Designing a minibinder against a bacterial diguanylate cyclase

The site on this diguanylate cyclase, from an unclassified bacterium, posed a problem of mixed chemistry. Nonpolar side chains lay close to serines, histidines and arginines, so a binder had to cover greasy surface while accommodating the polar and charged groups around it. All structures and binding effects described here were computed, and none was measured.

Target sequence: MRICVPTSTDAGLTAPLHGHFGSAPFFTLVDEDGGNLKVIPNQHDHSQHGMCSPLSRLEGEEFDAVVVAGMGRRARQAILASGAKILLATGPTIQANLDALKAGTLNEMPGDHACEGHH

Starting binder sequence: SKSEDELAAEAKRLMRQMAKGMKSPKHRKDMRNIAQMVLFAETEEEALKVMSLAKEVTKKDGNKALAKNLKILLRRMEEFAAAVKANQ

Predicted structure:
């Protein structure tokens, strides 16, 4: 299984998760065993990089699931329509969530009842 | 009043319509991507950023025929941002 994670930094396995998918500074892609790690910047400016949506930034990348602390209704619909699963994060870093994935303790995100206020 | 999702759909539709009218292939692609970014805007700040990007691309393209559509878009995006803020 290969996951895509919105992260606040490019630090790889120790990178903290970013709370909003669309505004995440980076997307970190990694296999469940921690291998084949790739970091994709998600910066929006009018410079040479052009303007890209999150899904346009991830175009051509293969992954089975996104792992998120939360996600809005419109974003959930867009991700599910792309064919990926949405898993609810249980830890603050990529490594913590990979450990949970190996343990079988990452669950699919609940329906339209986002986990507002659980912390 | 219109829901947050209805306002998002209206803004996205107008941005895609405006993209078809842009002179530059790069600006057409950029505006289509910005339209998709509306789906991922979850805070007022994020919605206002999307609005700023759409305004910038439209001004860079320089097609004066889009001026009326830009005015309508900016009003719709402000309504969208306010709806997002009210639901935070």
């Amino acid at each position: 299984m290969r996951i895509c994670v919105p992260t606040s930094t490019d630090a790889g396995l120790t990178a903290p998760l970013h709370g909003h998918f669309g505004s995440a500074p980076f997307f970190t892609l990694v296999d469940e065993d921690g291998g084949n790690l790739k970091v994709i910047p998600n910066q929006h400016d009018h410079s040479q990089h052009g303007m890209c949506s999150p899904l346009s930034r991830l175009e051509g990348e293969e992954f089975d699931a996104v792992v998120v602390a939360g996600m809005g209704r419109r974003a959930r619909q867009a991700i599910l329509a792309s064919g990926a699963k949405i898993l609810l994060a249980t830890g603050p870093t990529i490594q913590a969530n990979l450990d949970a994935l190996k343990a079988g303790t990452l669950n699919e995100m609940p329906g339209d009842h986002a986990c507002e206020g659980h912390h | 009043s219109k829901s947050e999702d209805e306002l998002a759909a209206e803004a996205k539709r107008l941005m895609r319509q405006m993209a078809k009218g842009m002179k530059s292939p790069k600006h057409r692609k950029d505006m289509r991507n910005i339209a998709q970014m509306v789906l991922f805007a979850e805070t007022e700040e994020e919605a206002l950023k999307v609005m700023s990007l759409a305004k910038e691309v439209t001004k860079k393209d320089g097609n004066k025929a889009l001026a009326k559509n830009l005015k309508i878009l900016l009003r719709r995006m402000e309504e969208f941002a306010a709806a997002v803020k009210a639901n935070q």

The binder had 88 residues in four helices. Each candidate was made from, and compared with, the best design so far, called the parent sequence. Target residues are labelled as such; all others belong to the binder.

Judged against the parent sequence, p.Asn33Trp/p.Ile34Ser was predicted to confer greatly diminished binding. In helix 2, Asn33 had hydrogen-bonded to the backbone of target Met51, whose residue Ile34 only grazed. The candidate had no reliable placement on the target. Crowding by tryptophan or loss of the nonpolar isoleucine could have been responsible.

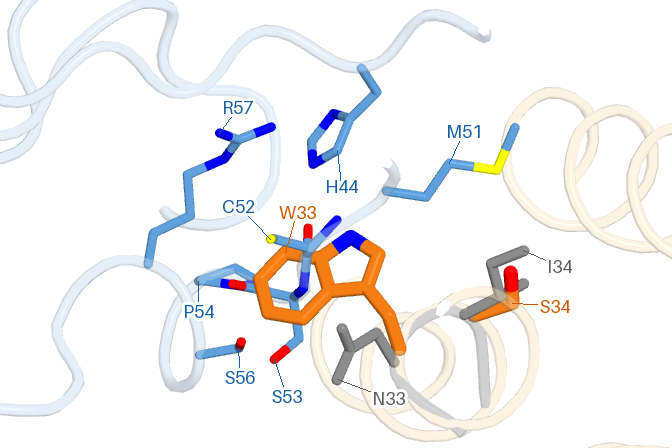
Mutations p.Asn33Trp/p.Ile34Ser overlaid on the parent's pose near target Met51, Cys52, Ser53 and Ser56, with old side chains gray, new ones orange and target residues blue. In every panel, a dashed line is a polar contact in that particular model; a bond that most other predictions lack is treated as absent in the text.

From what the model said, p.Asn33Asp likely enhanced binding. Aspartate traded the bond to the backbone of target Met51 for one to target Ser56. A carboxylate of nearly the same size as the amide plausibly made a good acceptor for that hydroxyl. The mutation was carried forward.

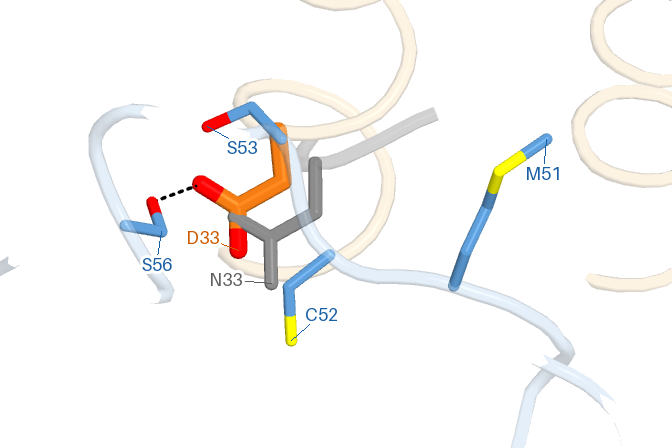
Mutation p.Asn33Asp beside target Met51, Cys52, Ser53 and Ser56.

With p.Phe40Val, the binder ranked far below the parent sequence in predicted binding. Phe40, at the end of helix 2, had nestled among target Phe21, Gly22, Pro54, Leu55, Ala75, Ala78 and Ile79. No dependable complex was found with valine, which was probably too short to fill this largely hydrophobic pocket.

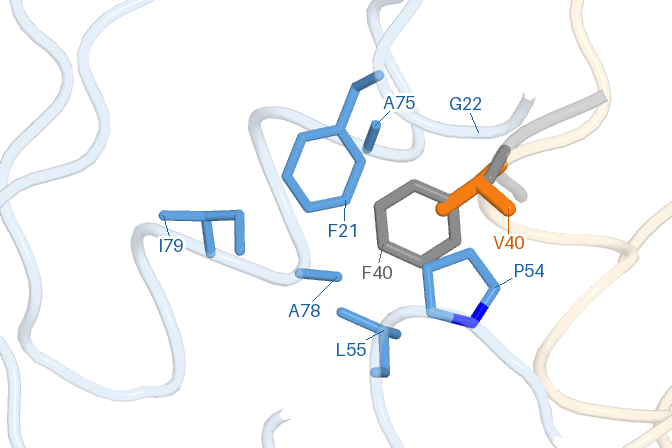
Mutation p.Phe40Val among target Phe21, Pro54, Leu55, Ala75 and Ile79.

Against the parent sequence, p.Leu39Asn conferred improved computed binding. Like leucine, this helix 2 asparagine lay against target Arg74 and kept a backbone-to-backbone hydrogen bond with target Ala75. Neighbouring Val38 gained a backbone bond to target Arg74, so the benefit may have come from a small local adjustment. Asn39 was retained.

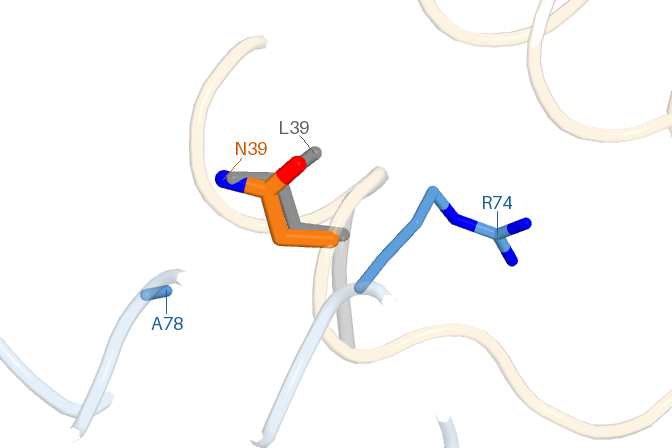
Mutation p.Leu39Asn beside target Arg74 and Ala78.

According to the model, p.Ile34Val/p.Arg76Leu likely strengthened binding. Val34 rested on target Met51 where isoleucine had only brushed it, and Met37 also gained contact there. Position 76, in helix 4, had no persistent target contact before or after. Closer packing around the methionine was a plausible cause, but neither mutation was tested alone. Both entered the parent sequence.

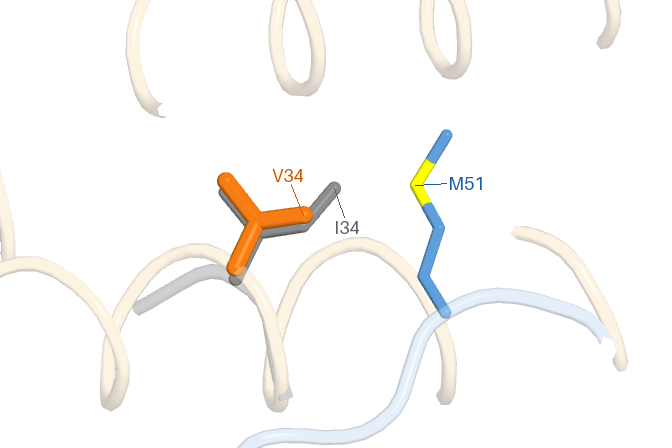
Mutation p.Ile34Val next to target Met51.

With p.Met37Arg/p.Phe40Met, the binder was expected to rank far below the parent sequence. Met37, in helix 2, had covered target Met51, Cys52 and Ser53. Arginine made hydrogen bonds to target His44 and the nearby backbone, but brought its positive charge close to target Arg57. Met40 no longer reached target Ala78 or Ile79. Repulsion and an underfilled pocket may both have outweighed the new bonds.

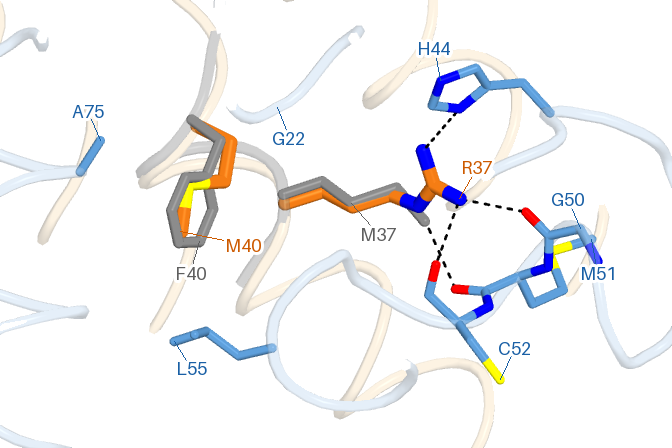
Mutations p.Met37Arg/p.Phe40Met near target His44, Met51, Cys52, Leu55 and Ala75.

Relative to the parent sequence, p.Met37Arg/p.Glu42Arg was predicted to confer much weaker binding. Met37's packing was again replaced, along with the loop residue Glu42, which had lightly touched target His20, Met71, Gly72 and Ala75. The model could not place this candidate with confidence. Added positive charge probably suited this arginine-bearing surface poorly, even with Phe40 intact.

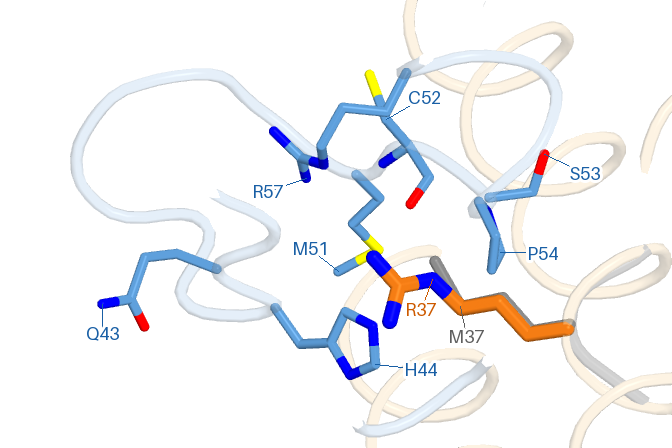
Mutation p.Met37Arg overlaid on the parent's pose near target His44, Met51, Cys52 and Arg57.

From the modelling, p.Gln36Asp/p.Asn39Asp likely had little effect on binding. Gln36, in helix 2, had hydrogen-bonded to target Ser53 and leaned on target Leu55, whereas the shorter aspartate scarcely reached the serine. Asp39 kept asparagine's contacts, and Val38 lost its backbone bond. Asp33 picked up a bond to target Ser53 and contact with target Met51, perhaps compensating. The parent sequence was unchanged.

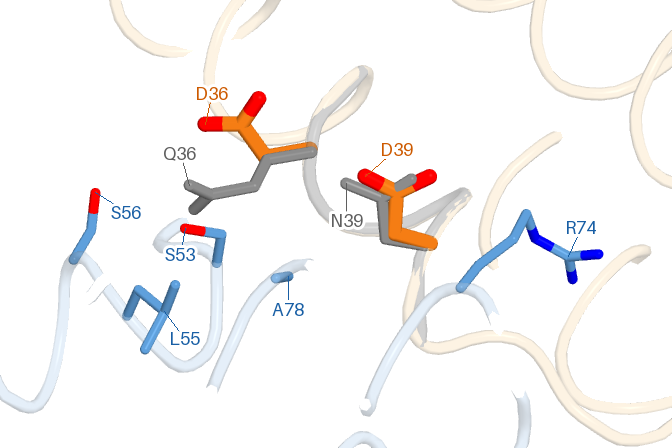
Mutations p.Gln36Asp/p.Asn39Asp near target Ser53, Leu55 and Arg74.

With p.Gln36His/p.Met37Glu, the binder fell below the parent sequence in the predictions. His36 retained only the contact with target Leu55. Glu37 took over hydrogen bonding to target Ser53 but left target Met51 and Cys52. Lost nonpolar coverage may have cost more than a new salt bridge from Lys29 to target Glu59 returned.

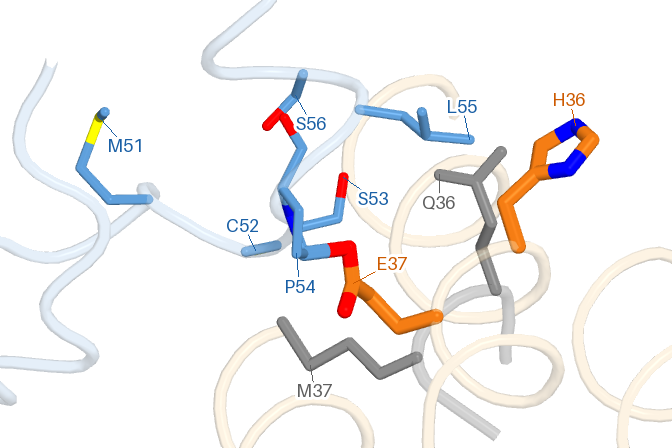
Mutations p.Gln36His/p.Met37Glu along target Met51, Cys52, Ser53 and Leu55.

Compared with the parent sequence, p.Glu4Met/p.Asp5Gly conferred sharply reduced computed binding. Both helix 1 acids had formed salt bridges with target Arg74. Met4 hardly met it, Gly5 made no lasting contact, and Ala8 lost its packing there too. Removing the charge pairing was the likely cause, although glycine could also have loosened the helix.

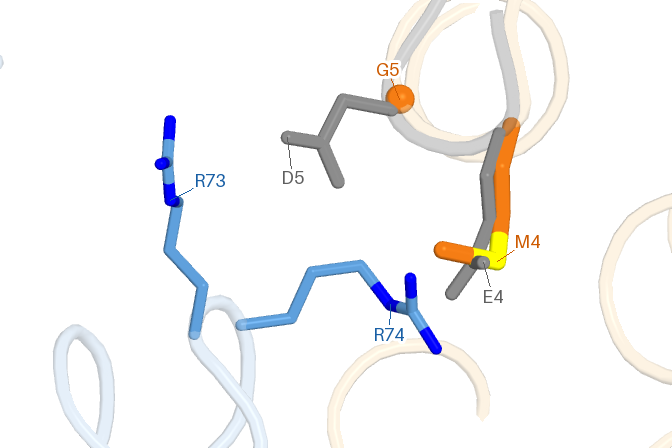
Mutations p.Glu4Met/p.Asp5Gly facing target Arg73 and Arg74.

From what the model said, p.Asp33Phe/p.Lys60Phe likely diminished binding greatly. Phe33 lay against target Ser56 and Glu59 without aspartate's hydrogen bond, while Gln36 lost target Ser53 and Met37 lost target Met51. In helix 3, position 60 went from grazing target His46 to no stable contact. As with tryptophan earlier, a ring at position 33 may have been too bulky, though neither ring was tested alone.

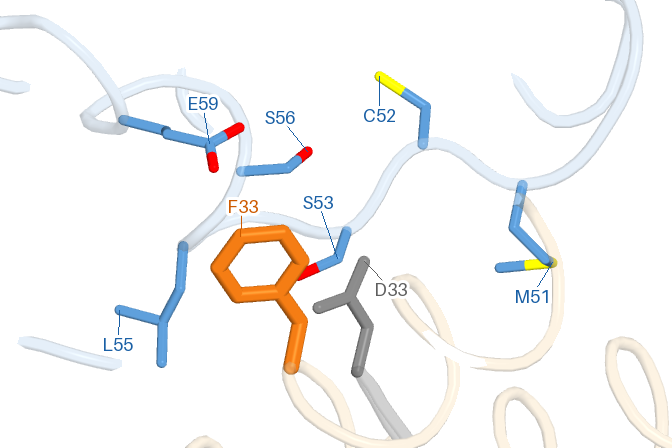
Mutation p.Asp33Phe near target Ser53, Ser56 and Glu59.

With p.Phe40Tyr/p.Lys60Glu, the binder was predicted to rank below the parent sequence. Glu60 gained a hydrogen bond to target His46, but Tyr40 lost touch with target Leu55, Ala78 and Ile79. Gln36's bond to target Ser53 and some packing on target Met51 also disappeared. The added hydroxyl probably fitted the nonpolar pocket poorly.

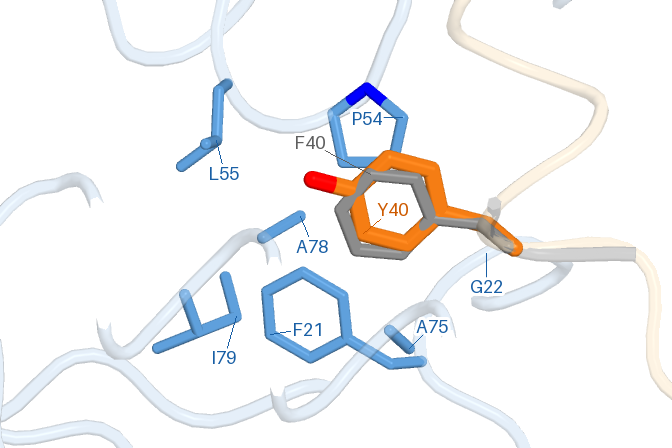
Mutation p.Phe40Tyr among target Phe21, Leu55, Ala75, Ala78 and Ile79.

Judged against the parent sequence, p.Gln36Glu/p.Thr43Asp conferred improved binding in the model. Glu36 preserved glutamine's reach, bonding to target Ser53 and contacting target Leu55. In the loop, Asp43 settled against target His20, which threonine had only skimmed. Val38's backbone bond was lost, so it was evidently dispensable. Added negative charge may have suited the site, though the credit could not be divided. Both mutations were carried forward.

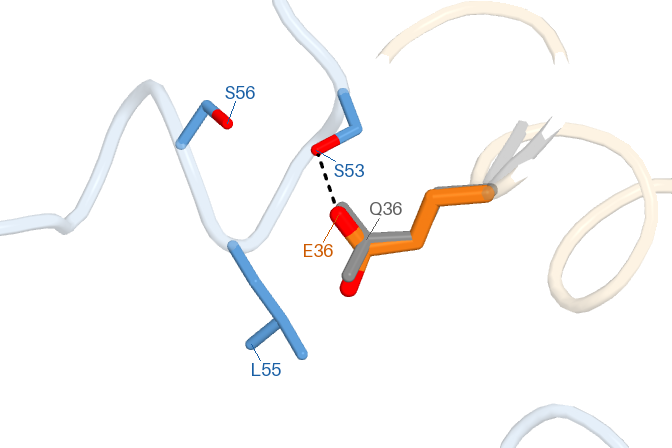
Mutation p.Gln36Glu beside target Ser53, Leu55 and Ser56.

The model indicated that p.Glu42Asn/p.Phe80Trp likely weakened binding substantially. In this parent, Glu42 touched target His20 and Met71 and hydrogen-bonded to the backbone of target Gly72; the shorter asparagine kept only the histidine contact, which Asp43 lost. In helix 4, Trp80 largely gave up phenylalanine's packing against target Arg74. Either mutation could have driven the decline.

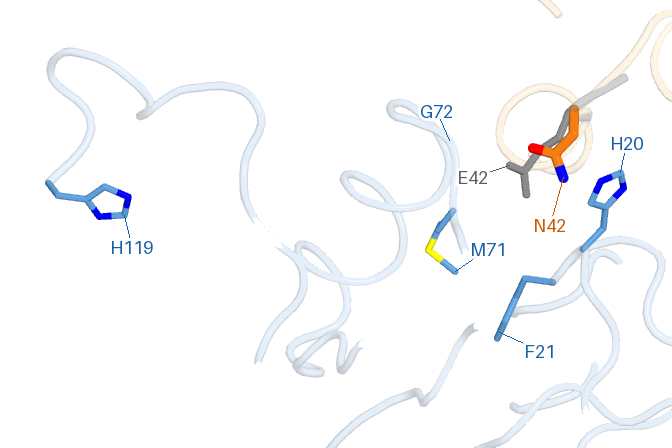
Mutation p.Glu42Asn near target His20, Met71 and Gly72.

With p.Asp43Arg, the binder ranked below the parent sequence in computed binding. Arginine still lay against target His20, but Glu42 lost its contact with that histidine and Glu46, in helix 3, lost its hydrogen bond to it. A long, positive side chain apparently disturbed the acidic cluster there.

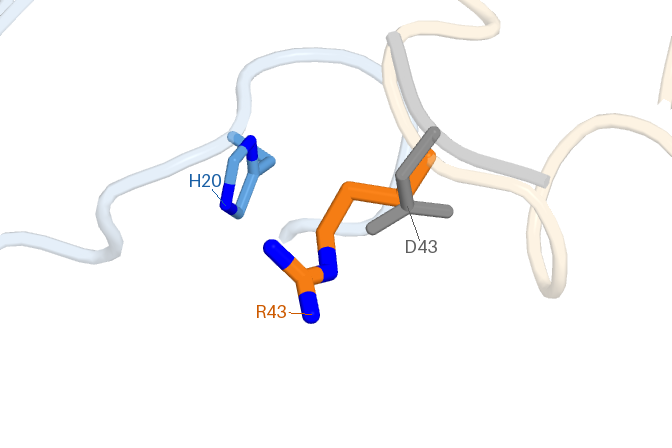
Mutation p.Asp43Arg beside target His20.

Against the parent sequence, p.Asn39Val was predicted to confer diminished binding. Valine still touched target Arg74, but the backbone bond to target Ala75 disappeared, and Glu36 disengaged from target Ser53. Leucine, asparagine and aspartate had all kept that backbone bond, suggesting that valine's branching next to the main chain disturbed the local geometry.

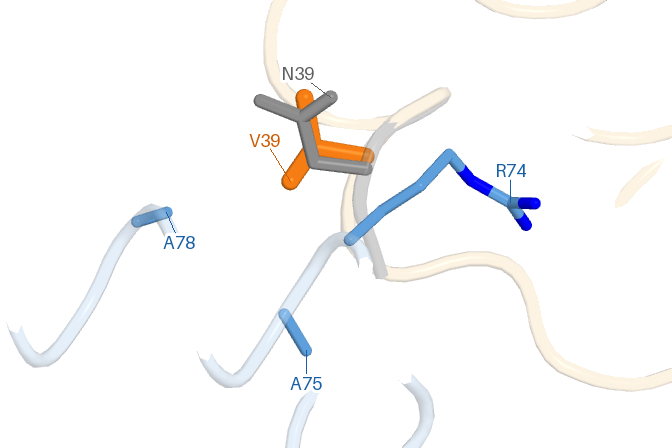
Mutation p.Asn39Val near target Arg74, Ala75 and Ala78.

From the model's account, p.Glu36Tyr likely reduced binding. Tyrosine lay against target Leu55 and Ala78 and gave up the bond to target Ser53. Asp33 and Met37 lost contact with target Cys52, and Phe40 with target Leu55. Because Asp36 had been tolerated without the serine bond, the ring's disturbance of its neighbours may have mattered more.

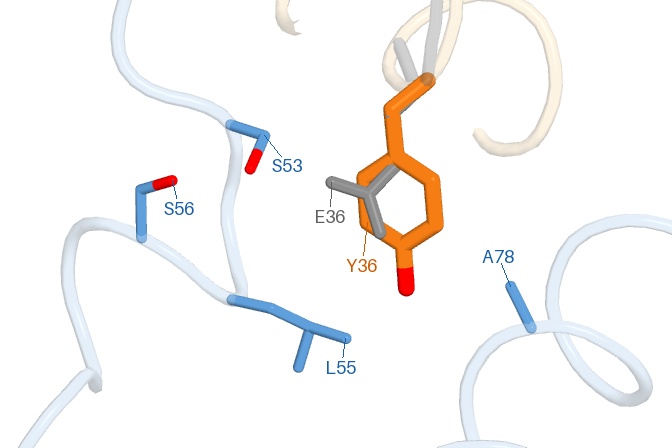
Mutation p.Glu36Tyr near target Ser53, Leu55 and Ala78.

With p.Lys26Leu, the binder was expected to rank alongside the parent sequence. Both side chains at this helix 2 position merely skirted the target loop around Gly50, so leucine presumably had little to bury. Val34 lost its packing on target Met51 without evident cost, which cautioned against crediting that contact for the earlier gain. The mutation was not kept.

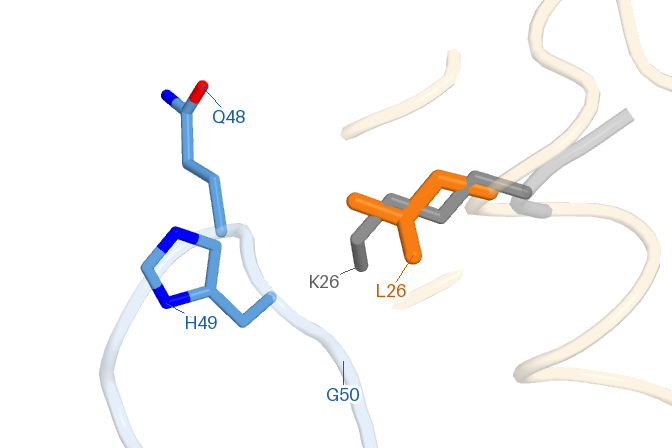
Mutation p.Lys26Leu near target Gln48, His49 and Gly50.

Relative to the parent sequence, p.Asp5Lys/p.Glu46Lys conferred greatly diminished predicted binding. Asp5 had formed salt bridges with target Arg73 and Arg74, and Glu46 hydrogen bonds with target His20 and Ser23. Lys5 made no sustained contact, Lys46 only grazed the serine, and the binder shifted on the target. The charge reversals probably removed attraction at separate anchors and added repulsion near the arginines.

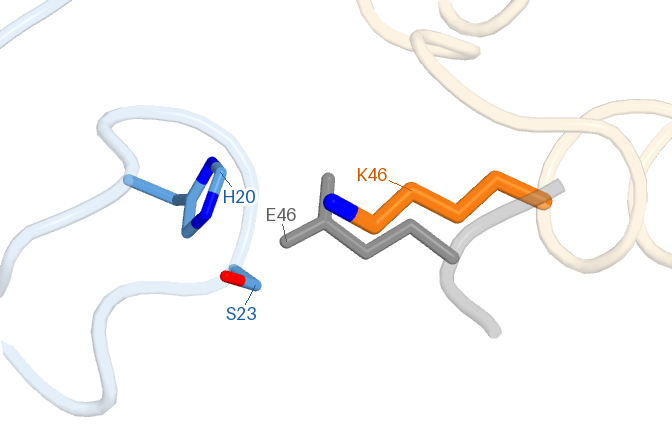
Mutation p.Glu46Lys near target His20 and Ser23.

The best design overall carried p.Asn33Asp/p.Ile34Val/p.Gln36Glu/p.Leu39Asn/p.Thr43Asp/p.Arg76Leu. Its predicted binding was far better than that of the starting design, and its interface was modelled with confidence.

Final binder sequence: SKSEDELAAEAKRLMRQMAKGMKSPKHRKDMRDVAEMVNFAEDEEEALKVMSLAKEVTKKDGNKALAKNLKILLRLMEEFAAAVKANQ

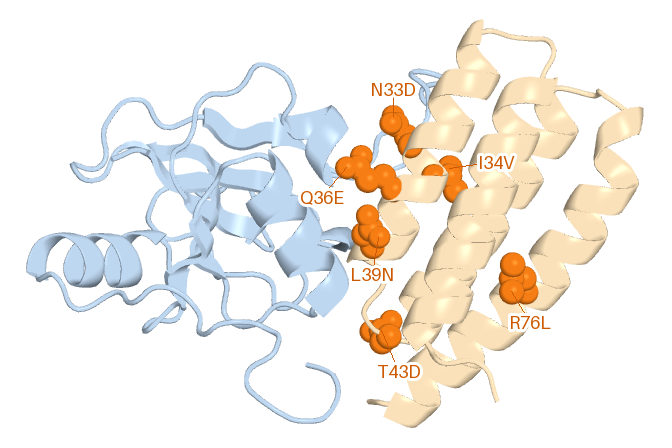
The whole final complex, with the target pale blue, the binder pale orange and side chains that differ from the start as orange spheres.

Taken together, the predictions favored a hydrophobic centre with an acidic rim. At the centre, they favored phenylalanine at position 40, in the pocket lined by target Phe21, Pro54, Leu55 and Ile79, and methionine at position 37, covering target Met51 with Val34, Leu53 and Val57. On the rim, they favored Glu4 and Asp5 facing the target's Arg73 and Arg74, with Phe80 against the latter; Asp33 and Glu36 accepting hydrogen bonds from target Ser56 and Ser53; and Glu42, Asp43 and Glu46 around target His20. Asparagine suited position 39, where it preserved the backbone bond to target Ala75.

The predictions disfavored smaller or more polar replacements for Phe40, charges at position 37, rings at positions 33 and 36, valine at position 39, and positive residues in place of the rim acids. Single mutations supported these preferences at positions 33, 36, 39, 40 and 43; elsewhere they were inferred from paired mutations or from contacts alone.